A phenylalanine on one of the target's strands sat between the antibody's heavy chain (HC) and light chain (LC), touched by both. The target was a YopX protein domain-containing protein from Mesorhizobium, and the binder was an antibody Fv. Every structure and binding outcome here came from computation, not experiment.

Target sequence: MGERIIARHKARGDDGTIYDITEIQEFEEHRTVNGEWVRWDGFKRLELDGGGYLNWKGDDAFEIVSTGEIIRKIS

Starting design: VH: EVQLVESGGGLVQPKGSLKLSCAASGFTFSSYVMNWVRQAPGKGLEWVARILTKSNNYVTYYADSVKDRFTISRDDSQSMLYLQMNNLKTEDTAMYYCVRDNGDYWGQGTSVTVSS VL: DIQMTQSPASLSASVGETVTITCRASGNIGRYLAWFQQKQGKSPQLLVYNAVLLADGVPSRFSGSGSGTQYSLKINSLQPEDFGSYYCQHYYRFSLTFGGGTKLEIK

Numbering ran sequentially along each chain, without an antibody scheme. That phenylalanine, target F43, lay against HC N102 and LC L46, Y49 and Y91. The HC also covered target H30, V38 and W40, while the LC reached target M1, E26, R45 and Y53. Each candidate carried one substitution and was compared with the working design, the best up to that point.

## Candidate 1: HC position 56

Predicted binding deteriorated sharply after N to R at HC position 56. The asparagine, in CDR-H2, had rested against target V38 and hydrogen-bonded to the backbone of target R39. Arginine gave no reliable model of the complex, so its contacts were unknown. Its long, charged side chain may have been unable to reproduce that close fit.

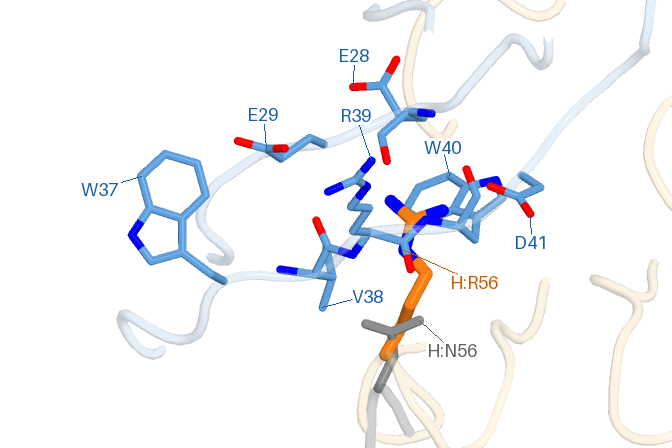
N to R at HC position 56 is overlaid on the earlier pose near target V38, R39 and W40, with the old side chain gray, the new one orange and target residues blue. Only one of the repeated predictions is pictured each time, with dashes for its possible hydrogen bonds; the text counts only contacts that most of the models share.

## Candidate 2: HC position 101

Changing D to N at HC position 101 tightened the modelled grip. The aspartate, in CDR-H3, had only grazed target D41, whereas asparagine hydrogen-bonded to its backbone. The amide probably helped by supplying a donor and removing a negative charge beside an acidic residue. Elsewhere, HC N57 gained a hydrogen bond to target E36, LC Y49 gained one to the backbone of target K44, and LC L54 settled against target N55. This became the working design.

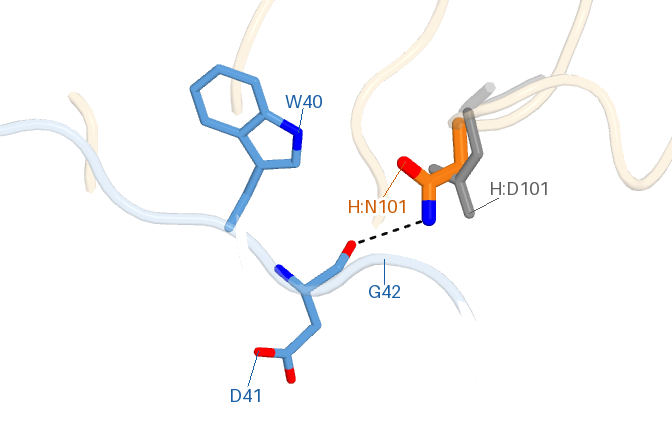
D to N at HC position 101 is shown with target W40, D41 and G42.

## Candidate 3: LC position 49

Y to D at LC position 49 seemed to hurt predicted binding badly. This framework tyrosine had lain against target F43 while bonding to the backbone of target K44. With aspartate, the binder could not be placed with confidence. Trading an aromatic ring for a short, charged group beside a hydrophobic residue was a plausible cause.

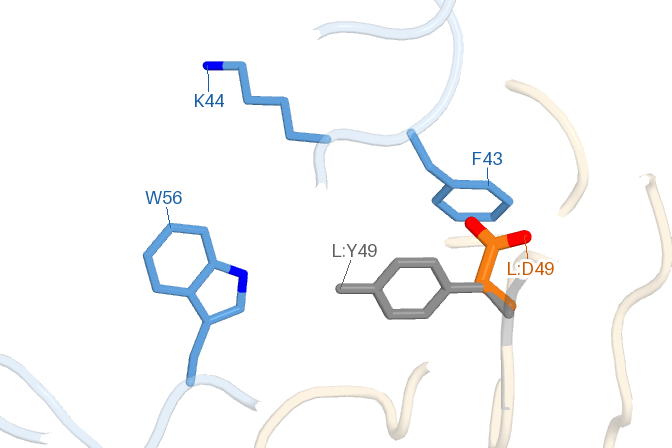
Y to D at LC position 49 is overlaid on the earlier pose beside target F43, K44 and W56.

## Candidate 4: LC position 49

Taken on its own, Y to F at LC position 49 appeared to strongly disfavor modelled binding. Phenylalanine still met target F43, but the bond to the target K44 backbone disappeared, as did the contact between LC L54 and target N55. Since only a hydroxyl had been removed, the ring alone was apparently insufficient.

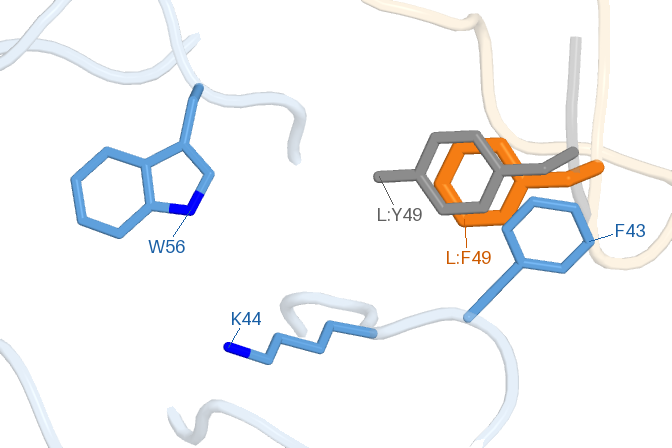
Y to F at LC position 49 is shown with target F43, K44 and W56.

## Candidate 5: LC position 32

Computed binding deteriorated greatly after Y to W at LC position 32. The CDR-L1 tyrosine had touched target M1 and E26, but tryptophan kept only M1. Hydrogen bonds from HC N57 to target E36 and from HC Y61 to target H30 also vanished, suggesting that the larger ring disturbed how the whole Fv sat.

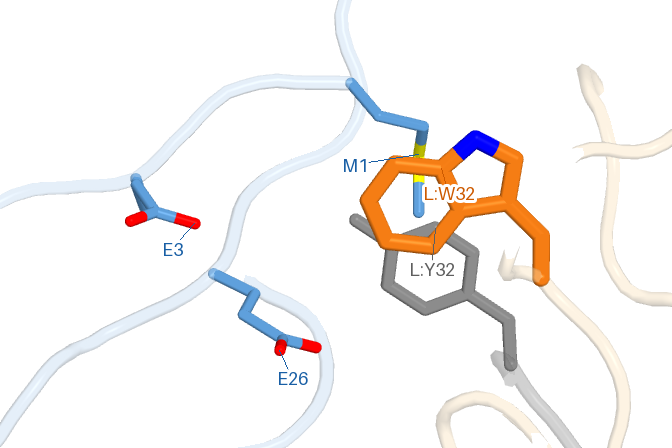
Y to W at LC position 32 is shown with target M1, E3 and E26.

## Candidate 6: HC position 101

The binder was altered by N to I at HC position 101, and its predicted grip loosened. Isoleucine gave up the bond to the target D41 backbone and leaned on target G42 and F43, while LC Y91 picked up target M1. The added nonpolar contact apparently did not repay the lost hydrogen bond, and asparagine stayed.

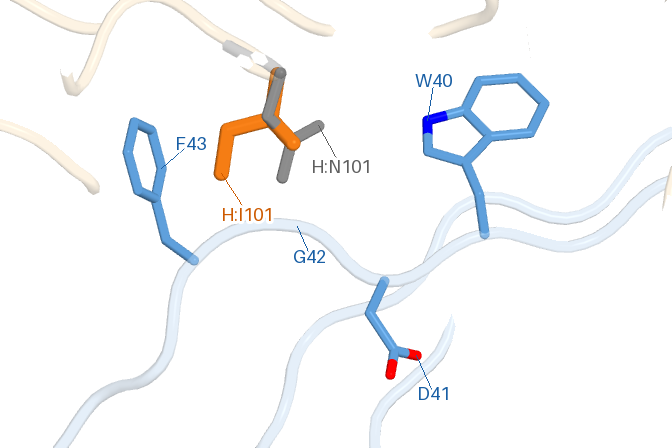
N to I at HC position 101 is shown with target D41, G42 and F43.

## Candidate 7: LC position 49

Y to Q at LC position 49 seemed to do great harm to predicted binding. Glutamine kept both the contact with target F43 and the bond to the target K44 backbone. LC L54 lost target N55, but HC N56 gained packing with target R39, HC N101 bonded to the target G42 backbone, and LC Y32 bonded to target E3. These contacts did not explain so large a decline.

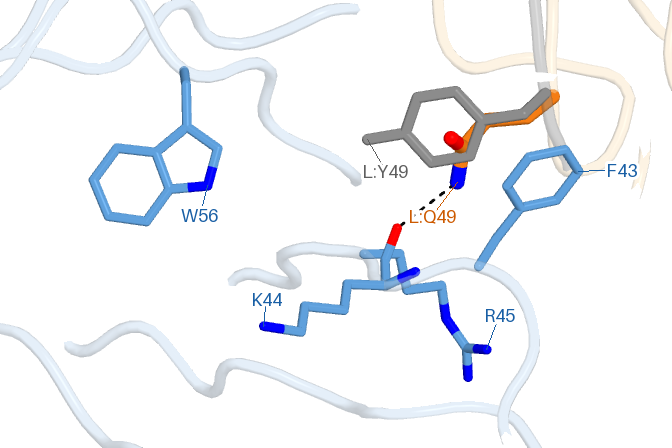
Y to Q at LC position 49 is shown with target F43, K44, R45 and W56.

## Candidate 8: LC position 52

By itself, V to Y at LC position 52 appeared to disfavor computed binding. At this CDR-L2 position, both side chains rested on target Y53. The extra bulk found no new partner, though the contacts gave no clear reason for the loss.

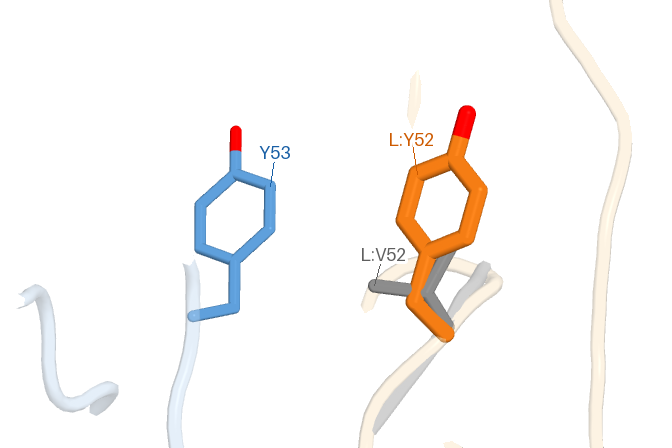
V to Y at LC position 52 is shown with target Y53.

## Candidate 9: HC position 56

Modelled binding fell steeply after N to G at HC position 56. Where asparagine had packed against target V38 and bonded to the target R39 backbone, glycine scarcely reached either. HC Y61 also lost its hydrogen bond to target H30. Together with the arginine result, this suggested a need for a compact polar side chain.

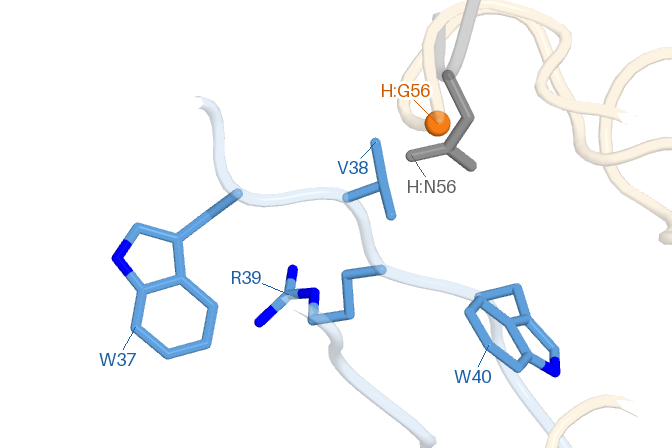
N to G at HC position 56 is shown with target W37, V38, R39 and W40.

## Candidate 10: LC position 50

Changing N to Y at LC position 50 tightened the predicted grip. The CDR-L2 asparagine had hydrogen-bonded to target E26. Tyrosine instead lay against target R45 and Y53 and hydrogen-bonded to R45, while LC Y32 gained a bond to target E3. Aromatic rings pack well with arginine and with each other, which probably outweighed the bond given up. The working design now carried this tyrosine along with HC N101.

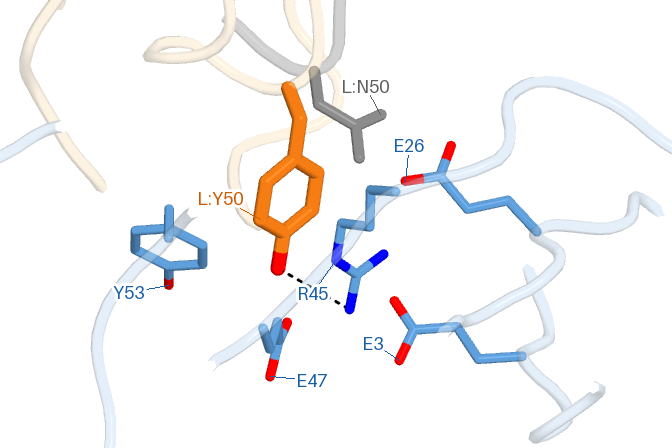
N to Y at LC position 50 is shown with target E26, R45 and Y53.

## Candidate 11: LC position 49

Y to D at LC position 49, tried in the updated working design, seemed to hurt computed binding severely. By then the tyrosine showed only its packing against target F43, yet aspartate again left the binder's placement uncertain. The tyrosine's value therefore seemed to extend beyond its earlier hydrogen bond.

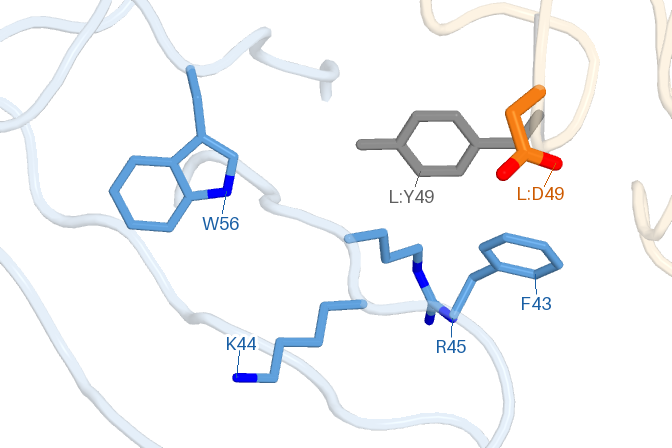
Y to D at LC position 49 is shown with target F43, K44, R45 and W56.

## Candidate 12: LC position 91

Taken alone, Y to H at LC position 91 appeared roughly neutral for predicted binding. Histidine preserved this CDR-L3 position's contact with target F43, perhaps because a smaller ring could serve as well. The LC R93 backbone gained a hydrogen bond to target E28, while LC F94 lost its packing with target W40. The working design kept tyrosine.

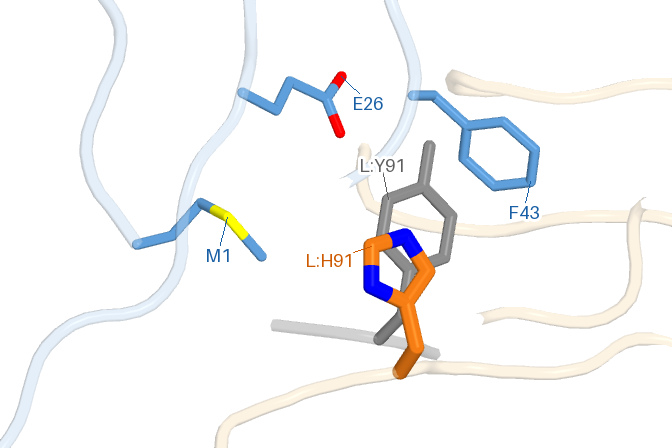
Y to H at LC position 91 is shown with target M1, E26 and F43.

## Candidate 13: LC position 56

Predicted binding improved after D to L at LC position 56. The CDR-L2 aspartate had had no consistent partner on the target, whereas leucine nestled against target W56 and K57. The tryptophan ring and the lysine's hydrocarbon stem probably offered a nonpolar surface that had gone unused. Leucine joined the working design.

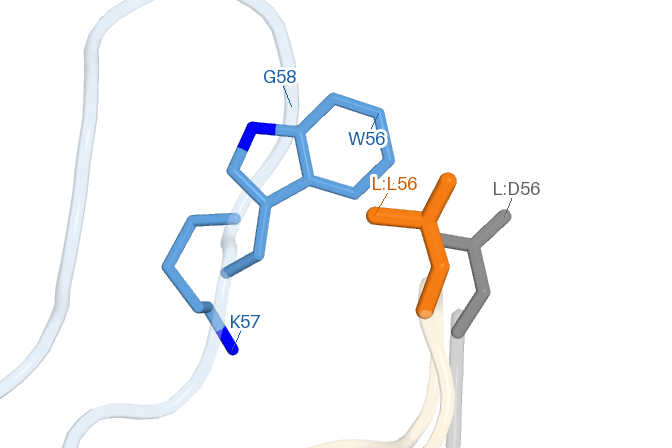
D to L at LC position 56 is shown with target W56, K57 and G58.

## Candidate 14: LC position 93

With R to S at LC position 93, the modelled grip loosened. Both residues at this CDR-L3 position merely brushed target E28, so direct contacts did not explain the result. A longer-range attraction between arginine and glutamate may have been lost.

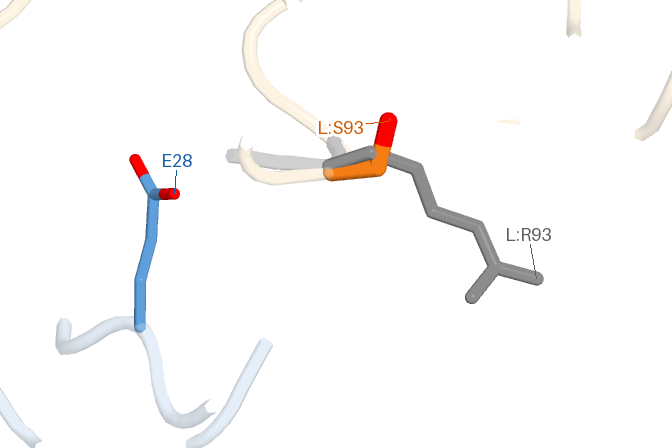
R to S at LC position 93 is shown with target E28.

## Candidate 15: LC position 53

L to K at LC position 53 seemed very damaging to predicted binding. The CDR-L2 leucine had rested against target R45, and lysine yielded no dependable arrangement of the complex. Replacing nonpolar packing with a positive charge beside arginine may have caused repulsion.

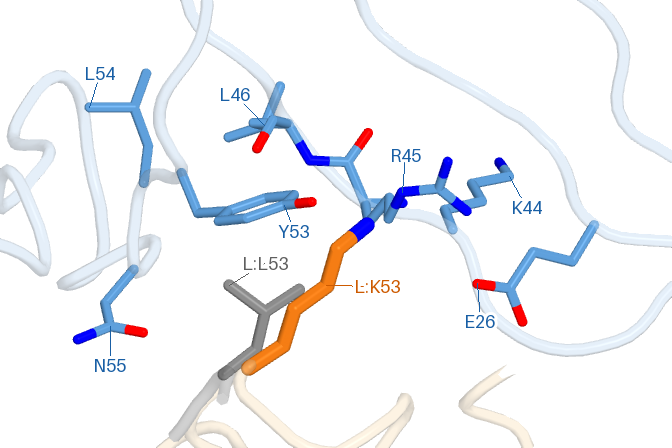
L to K at LC position 53 is overlaid on the earlier pose near target K44, R45 and Y53.

## Candidate 16: LC position 50

On its own, Y to N at LC position 50 appeared to disfavor modelled binding. This reversal restored the hydrogen bond to target E26 but surrendered the packing against target R45 and Y53. It supported the inference that the ring was worth more than that bond, and tyrosine stayed.

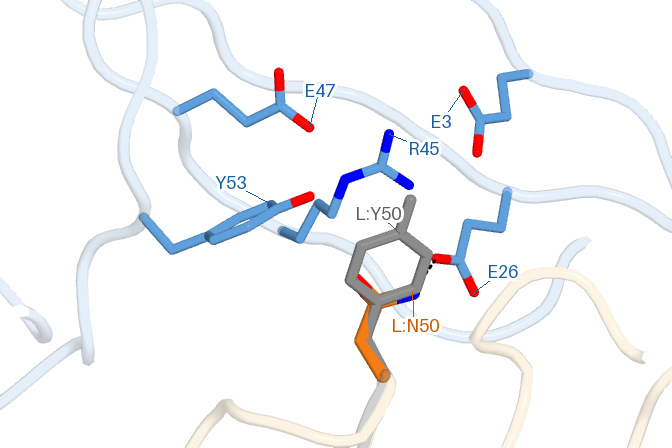
Y to N at LC position 50 is shown with target E26, R45 and Y53.

## The resulting design

Candidate 13 was the best overall, with predicted binding far better than the start and a confidently modelled interface. It combined D to N at HC position 101, N to Y at LC position 50 and D to L at LC position 56.

Final design: VH: EVQLVESGGGLVQPKGSLKLSCAASGFTFSSYVMNWVRQAPGKGLEWVARILTKSNNYVTYYADSVKDRFTISRDDSQSMLYLQMNNLKTEDTAMYYCVRNNGDYWGQGTSVTVSS VL: DIQMTQSPASLSASVGETVTITCRASGNIGRYLAWFQQKQGKSPQLLVYYAVLLALGVPSRFSGSGSGTQYSLKINSLQPEDFGSYYCQHYYRFSLTFGGGTKLEIK

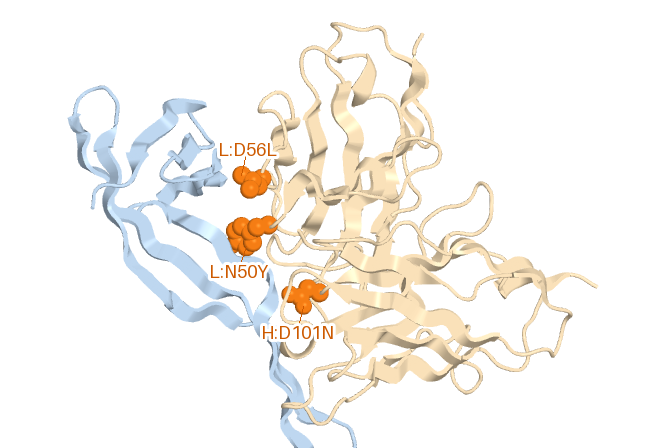
The whole final complex is shown with the target pale blue, the binder pale orange and the side chains that differ from the start as orange spheres.

Around target F43, the predictions favored tyrosine at LC position 49, where phenylalanine, glutamine and aspartate all fared far worse. LC position 91 was more forgiving, accepting tyrosine or histidine. Along target R45, Y53, W56 and K57, they favored uncharged packing from CDR-L2: an aromatic ring at LC position 50, a small valine at 52, and leucines at 53 and 56.

On the HC, the predictions favored compact amides, with asparagine at position 56 to meet the target R39 backbone and at position 101 near target D41. The latter's hydrogen bond was absent from the final model, so its benefit may not have rested on that bond alone. HC V33, L52 and Y61 covered target W40, V38 and H30 but were never varied.

The changes to avoid, by these predictions, were a negative charge beside target F43, a positive one beside target R45, extra bulk at LC positions 32 and 52, arginine or glycine at HC position 56, and serine in place of LC R93.